A lone tryptophan sat amid the site, on a strand running from leucine and alanine side chains to a lysine and a glutamate. It belonged to the T9SS C-terminal target domain-containing protein of Puia dinghuensis, the target for a nanobody. All structures and outcomes here were computed, and no experiment backed the judgments of binding.

Target sequence: MVTVYPNPFYNTISVSAAETFTHLILTSEQGVALWAKEYPGGITNTQIPVSGLPQGLYYLTIDGVTFKLLKN

Starting nanobody, numbered sequentially rather than by an antibody scheme: EVQLQASGGGFVQPGGSLRLSCAASGATSDAYISGWFRQAPGKEREFVSAILTILGTRHYYADSVKGRFTISRDNSKNTVYLQMNSLRAEDTATYYCAWGPGILPGSESAYWGQGTQVTVSS

Predicted complex (target, then binder):
Amino acid sequence: MVTVYPNPFYNTISVSAAETFTHLILTSEQGVALWAKEYPGGITNTQIPVSGLPQGLYYLTIDGVTFKLLKN
Amino acid sequence: EVQLQASGGGFVQPGGSLRLSCAASGATSDAYISGWFRQAPGKEREFVSAILTILGTRHYYADSVKGRFTISRDNSKNTVYLQMNSLRAEDTATYYCAWGPGILPGSESAYWGQGTQVTVSS
């Protein structure tokens, strides 16, 4: 189970999971990749610095599972 | 720290072609996204094209340039290219390259290159 919080987010998106994950891709509402990170050995917790993003909708894809997030 | 050198701009007639280059030096291991933005006088900087190199290679284009521009990346040279064909007057702008985990203007994750001017004029 992967938890992505807070939503709405402000400066940071937190990701916590029971199982390891290796790839994160943040995309705009239009589908353009804005930020990405790879953890080859896998991790269960990370934070994504997003303070520079304008308000609006974003999608975070973690190992193929997509979460819809709102930036305030 | 990543340092970027953009080149390849110039003057060209409508319908012509230019190839922009952006060479990166320094620590580029986390630079999964590289791409191009442009800014015309009196306008906001706008997205042109990007390459994502995580989970395979993916290419992104603004609707205004699809079919005319092609982005590519040579990892052995740490260089991203923008092949611009069928150029139009509205493509006139300063073109900026960006590398990093993120590339959105205002993002803390982006390294930005010096702009290179593209002028399309009859």

Each mutant was made from, and compared with, the best design so far, called the incumbent.

The first swap, Tyr32Arg, replaced a CDR1 ring that lay against the target's Ala36, Lys37 and Glu38. Predicted affinity was about unchanged, so the incumbent stayed. Arginine formed a salt bridge with Glu38, but binder Asp30 lost its bridge to Lys37 and binder Ile54 left target Ile25, perhaps cancelling the gain.

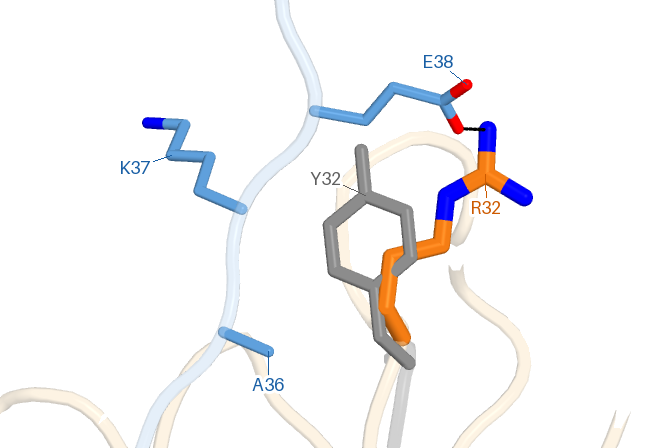
Tyr32Arg, with the old side chain gray, the new one orange, and target Ala36, Lys37 and Glu38 blue. Dashes in these pictures mark polar contacts in a single prediction; a bond that most other predictions lack is treated as absent in the text.

In CDR3, Pro101Ile changed a residue that rested on target Trp35 and shared a backbone hydrogen bond with Ala36. The mutant ranked worse and could not be placed reliably. Proline's ring may have held the backbone in a shape suited to pairing with the strand.

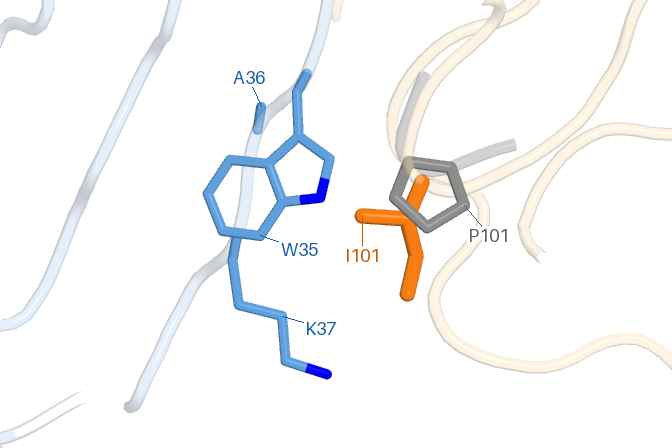
Pro101Ile beside target Trp35, Ala36 and Lys37.

Ile33Asn and Ile54Leu came together. Ile33 had covered the target from Ala33 to Ala36, while Ile54, in CDR2, had met His23, Ile25 and Ala36 through Glu38. The modelled interaction got weaker, with no dependable pose. Burying a polar amide could have been costly, though neither swap was isolated.

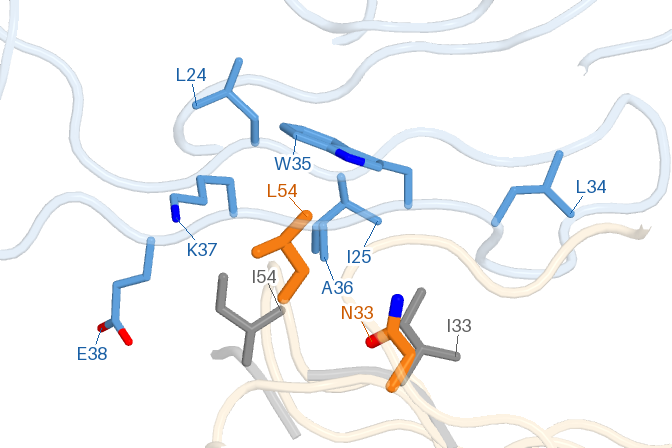
Ile33Asn and Ile54Leu, overlaid on the earlier pose, near target Ile25 and Leu34 through Glu38.

Tyr32Glu put an acid in place of the ring lying along target Ala36, Lys37 and Glu38. The ranking held roughly level, and the swap was not kept. Glutamate bridged to Lys37 and hydrogen-bonded to the Glu38 backbone, while binder Leu52 lost target Ala33. Either charge apparently could find a partner here.

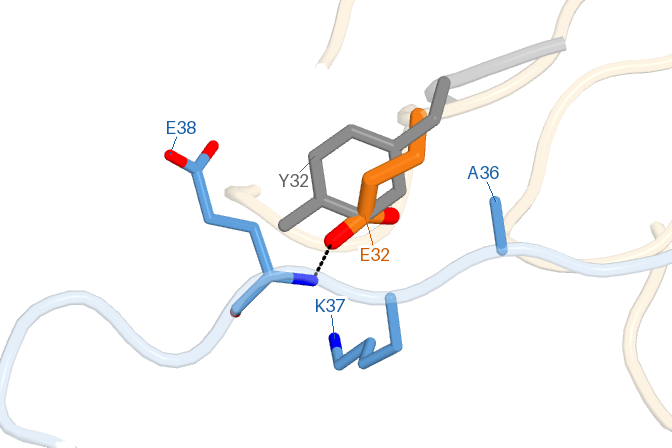
Tyr32Glu with target Ala36, Lys37 and Glu38.

The next mutant paired Ile54Leu, at the contact spanning target His23, Ile25 and Ala36 through Glu38, with Pro105Gly, at a CDR3 residue that grazed target Gly52. Predicted affinity rose, and both swaps entered the incumbent. Leu54 kept its predecessor's partners except Lys37, Gly105 brushed target Leu53, and binder Tyr32 gained a hydrogen bond to Glu38. Either leucine's shape or a freer loop might have been responsible.

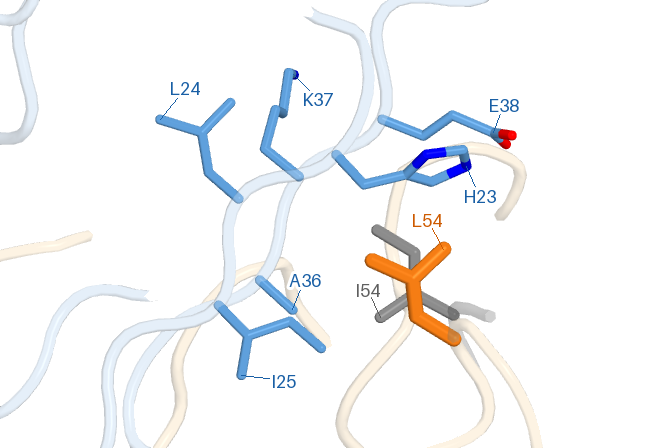
Ile54Leu among target His23, Ile25, Ala36, Lys37 and Glu38.

Tyr32Trp enlarged the ring now bonded to target Glu38, while Leu104Pro altered a CDR3 contact with target Leu34. This mutant ranked far worse, and its placement was uncertain. Losing the hydroxyl, adding bulk or kinking the loop could each have contributed.

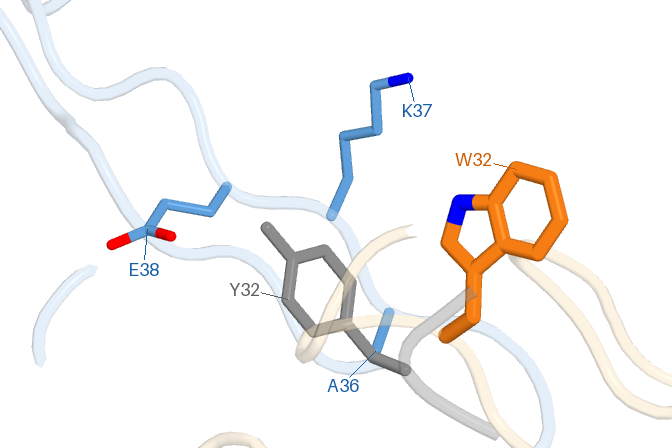
Tyr32Trp, overlaid on the earlier pose, by target Ala36, Lys37 and Glu38.

Leu52Thr shortened a CDR2 side chain nestled against target Ile25 and Ala33. Predicted affinity fell sharply, and no convincing complex emerged. Threonine, more polar and branched nearer the backbone, probably fitted this greasy patch poorly.

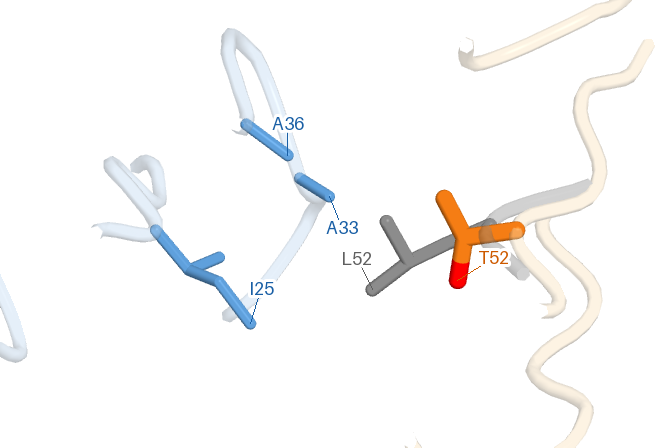
Leu52Thr, overlaid on the earlier pose, with target Ile25, Ala33 and Ala36.

Leu54Glu and Leu104Asn replaced two leucines, the first touching target His23, Ile25, Ala36 and Glu38, the second Leu34. The modelled interaction became much weaker, without a trustworthy pose. An acid near Glu38 might have been repelled, and an amide might have covered Leu34 badly, but the effects could not be separated.

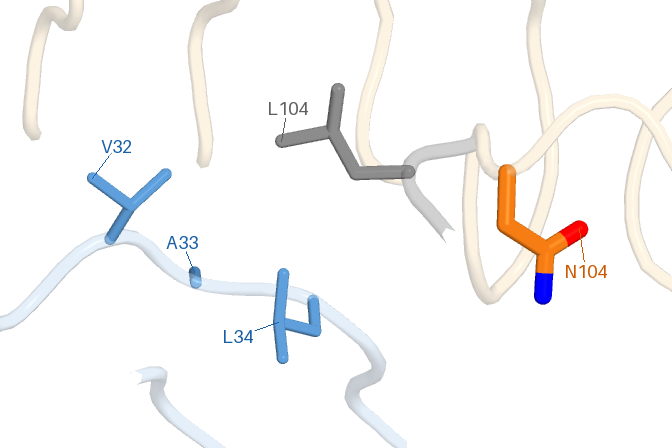
Leu104Asn, overlaid on the earlier pose, near target Val32, Ala33 and Leu34.

Leu104Tyr, made alone, changed the same contact with target Leu34. It ranked better and became the incumbent. Tyrosine retained Leu34, reached Trp35, Val50, Gly52 and Leu53, and hydrogen-bonded to the Pro49 backbone; binder Ile103 also settled against Leu34. The larger ring seemed to span the hydrophobic surface between the strand and the adjoining loop, while offering a hydroxyl to exposed backbone.

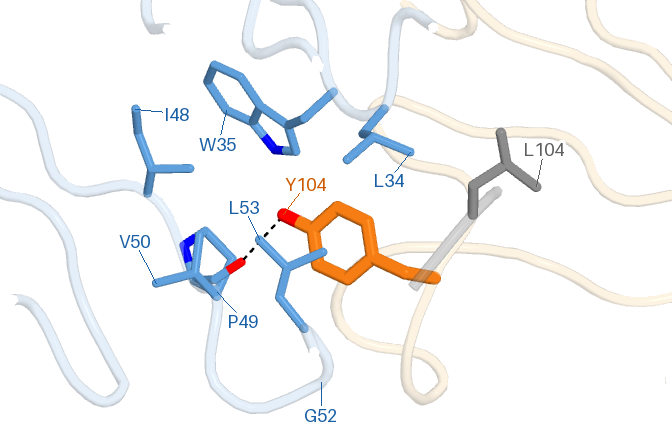
Leu104Tyr among target Leu34, Trp35, Pro49, Val50, Gly52 and Leu53.

Leu54His and Gly105His followed. In this incumbent, Leu54 leaned on target His23 and Glu38, and Gly105 skimmed Gly52. Predicted affinity fell steeply. With no reliable structure, the cause stayed open: a polar ring may have suited position 54 poorly, or the loop may have lacked room at 105.

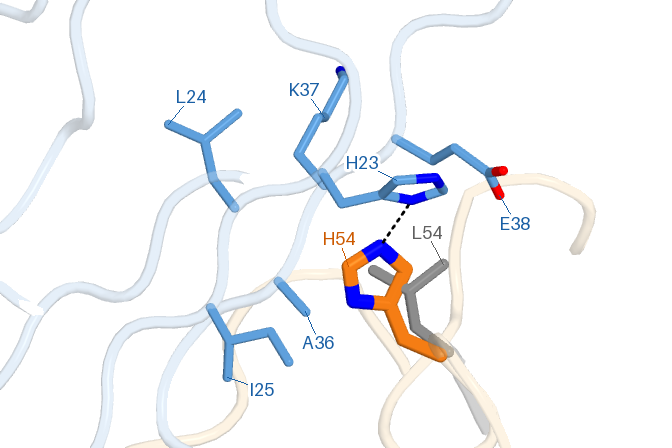
Leu54His beside target His23, Ile25, Ala36 and Glu38.

Gly102Ser added a side chain where CDR3 only lightly touched target Leu34 and Trp35. The mutant ranked far worse. Serine met Trp35, but binder Pro101 and Tyr104 both lost that ring, and Ile103 no longer rested on Leu34. Even a small addition apparently displaced its neighbours, suggesting that a glycine with little contact could matter by leaving space.

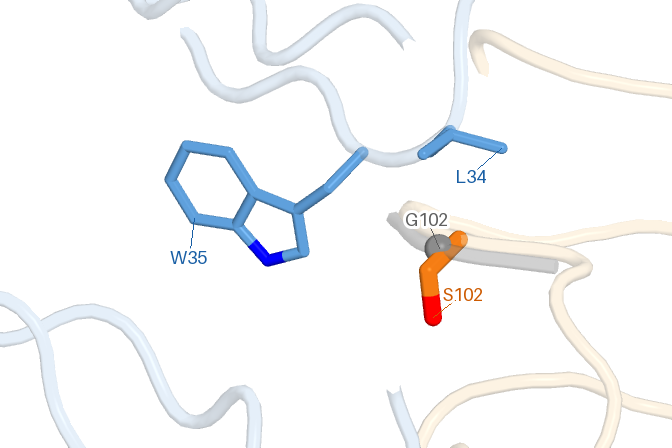
Gly102Ser next to target Leu34 and Trp35.

Ile33Trp, over the target stretch from Ala33 to Ala36, was combined with Gly105Ser, at the fringe of target Gly52. A much weaker modelled interaction resulted, with no credible pose. Tryptophan was plausibly too large to sit against the strand, although serine could have shared the blame.

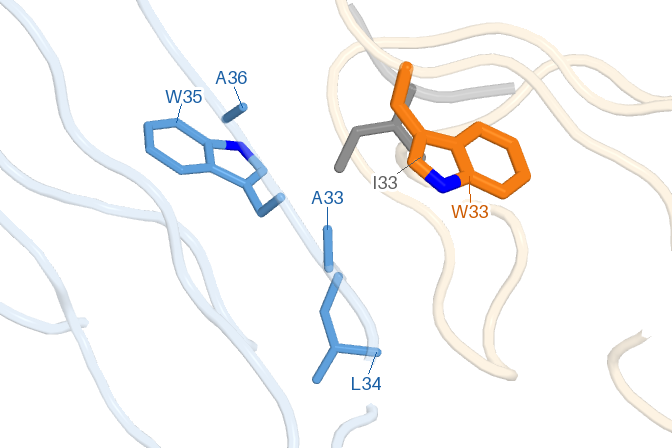
Ile33Trp against target Ala33, Leu34, Trp35 and Ala36.

Tyr32Ile removed the ring that touched target Ala36 and bonded to Glu38, while Ser109Phe enlarged a CDR3 residue just reaching target Pro49. Predicted affinity fell a long way, and the binder's position was unresolved. A lost hydrogen bond or crowding near Pro49 might have explained it.

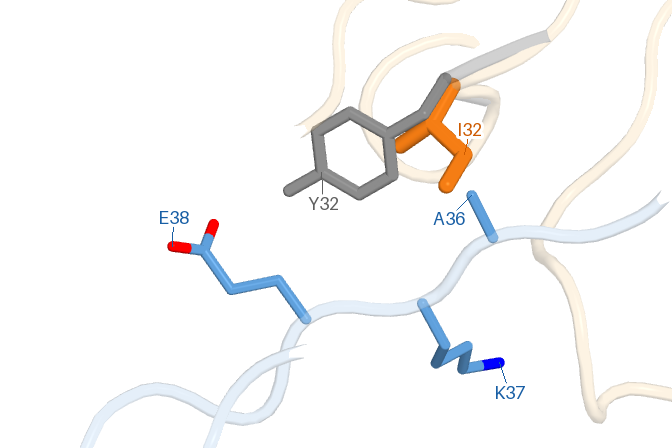
Tyr32Ile, overlaid on the earlier pose, alongside target Ala36, Lys37 and Glu38.

Glu108Tyr changed a CDR3 residue in glancing contact with target Pro49 and Ser51. It ranked worse. The new ring found target Leu53, but binder Tyr104 lost Trp35 and its bond to Pro49, and Ile103 lost its packing against Leu34. The two tyrosines may have competed for one surface.

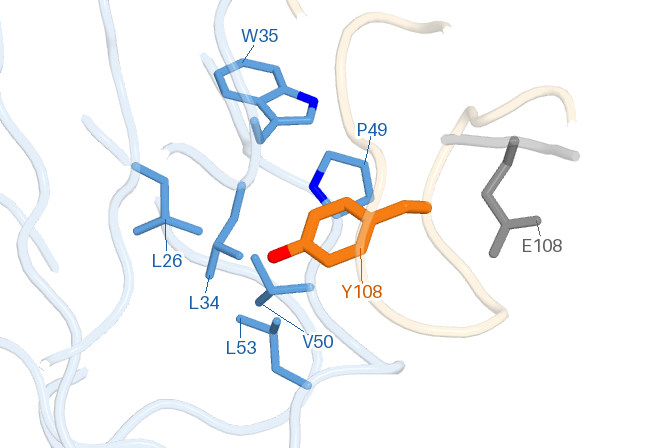
Glu108Tyr, with the old binder overlaid on the new pose, near target Leu34, Trp35, Pro49 and Leu53.

Ile33Val trimmed a carbon from the side chain lying across target Ala33 through Ala36. The modelled interaction got stronger, and the swap was carried forward. Valine kept Leu34, Trp35 and Ala36 but gave up Ala33. These contacts did not explain the gain, though an easier fit was possible.

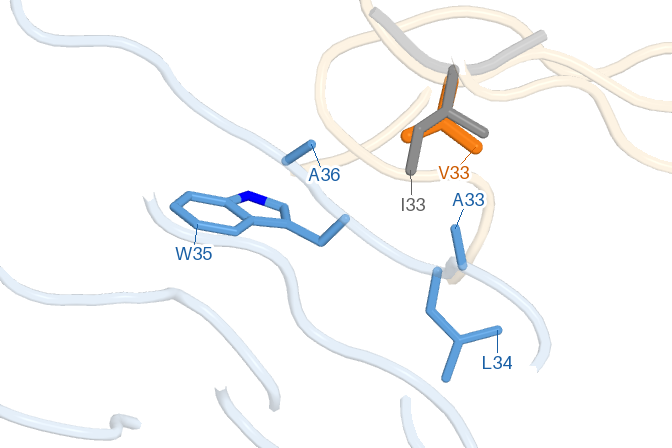
Ile33Val with target Ala33, Leu34, Trp35 and Ala36.

Leu52Phe brought an aromatic ring to the contact with target Ile25 and Ala33. The mutant ranked far worse and yielded no dependable complex. Since threonine had also fared badly, this patch seemed to select for leucine's size and shape as well as its hydrophobicity.

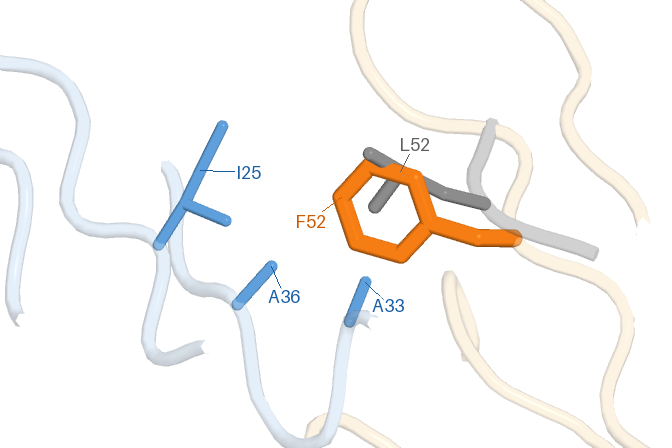
Leu52Phe facing target Ile25, Ala33 and Ala36.

Tyr32Ile then appeared alone, again replacing the ring against target Ala36 and Glu38. Predicted affinity fell heavily, leaving the pose in doubt, so this swap needed no help from Ser109Phe to do harm. Unlike tyrosine, arginine or glutamate, isoleucine offered no polar tip to the strand's charged end, which was the likely problem.

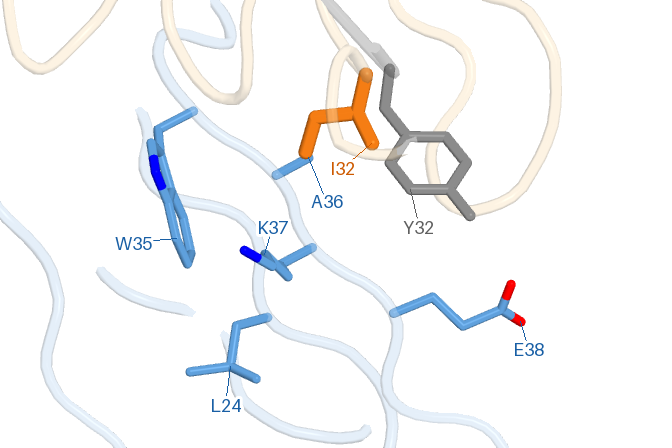
Tyr32Ile, overlaid on the earlier pose, near target Trp35, Ala36, Lys37 and Glu38.

Leu55Phe enlarged a CDR2 residue whose partner was target His23. The modelled interaction got far weaker, and no placement was persuasive. The rigid ring perhaps could not fit beside the histidine, but no contacts were available to confirm that.

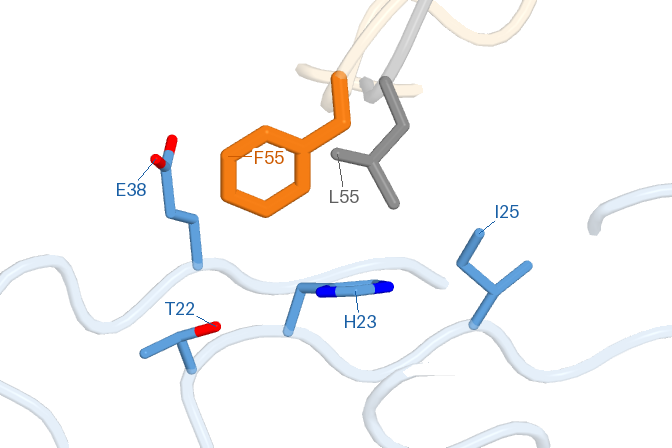
Leu55Phe beside target Thr22, His23, Ile25 and Glu38.

Tyr32Arg and Pro101Val together changed the ring bonded to target Glu38 and the proline that met Trp35 and the Ala36 backbone. The pair ranked far worse. Arginine bridged to Glu38, and valine still touched Trp35, but its backbone bond went to Leu34 instead. Binder Val33 and Leu54 picked up target Ala33 and Ile25, respectively, while Ile103 lost its Leu34 packing and Tyr104 lost Trp35 and its Pro49 bond. Arginine's earlier neutrality pointed toward valine shifting CDR3, although that comparison involved a different incumbent.

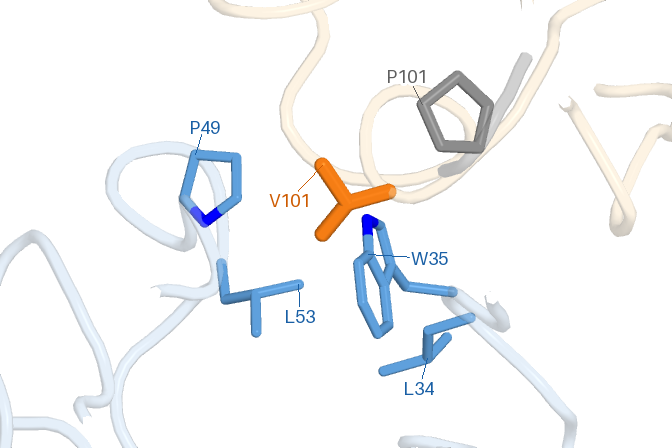
Pro101Val, with the old binder overlaid on the new pose, by target Leu34, Trp35, Pro49 and Leu53.

The best design overall carried Ile33Val, Ile54Leu, Leu104Tyr and Pro105Gly. It ranked far better than the start, and its interface was predicted with moderate confidence.

Final sequence: EVQLQASGGGFVQPGGSLRLSCAASGATSDAYVSGWFRQAPGKEREFVSAILTLLGTRHYYADSVKGRFTISRDNSKNTVYLQMNSLRAEDTATYYCAWGPGIYGGSESAYWGQGTQVTVSS

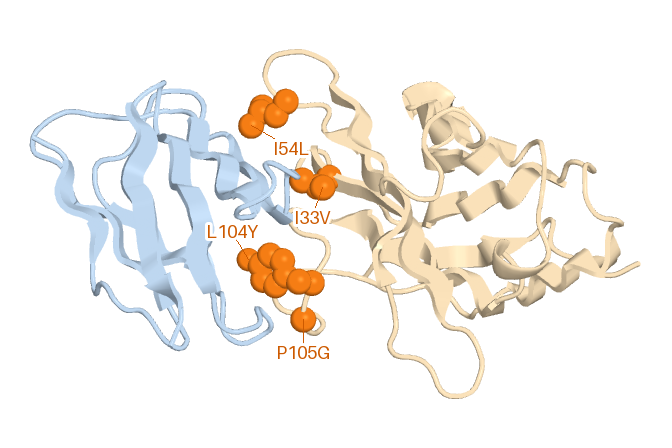
The final complex, with the target pale blue, the binder pale orange, and side chains differing from the start as orange spheres.

The predictions favored a binder that fitted closely along the target's Leu34 to Glu38 strand. In CDR3, that meant Pro101 and Ile103 making backbone bonds to Ala36 and Leu34, Gly102 leaving room beside Trp35, and Tyr104 supplying a ring and a hydrogen bond across to the target's Pro49 to Leu53 stretch. Binder Glu108 and Ser109 finished that edge with hydrogen bonds to Ser51 and the Pro49 backbone.

Elsewhere, the models preferred modest aliphatic side chains: valine at binder position 33 against the strand, leucine at 52 on target Ile25 and Ala33, and leucines at 54 and 55 around His23. Position 32 appeared to need a polar group that reached Lys37 or Glu38. Framework Phe47 and Tyr60 covered the target loop around Val32 but were never varied. The predictions argued against larger rings at 52, 55 and 108, threonine at 52, isoleucine at 32, and replacing Pro101 or Gly102. Polar swaps at 33 and 54 and extra bulk at 33 also looked unfavorable, though only in paired mutants.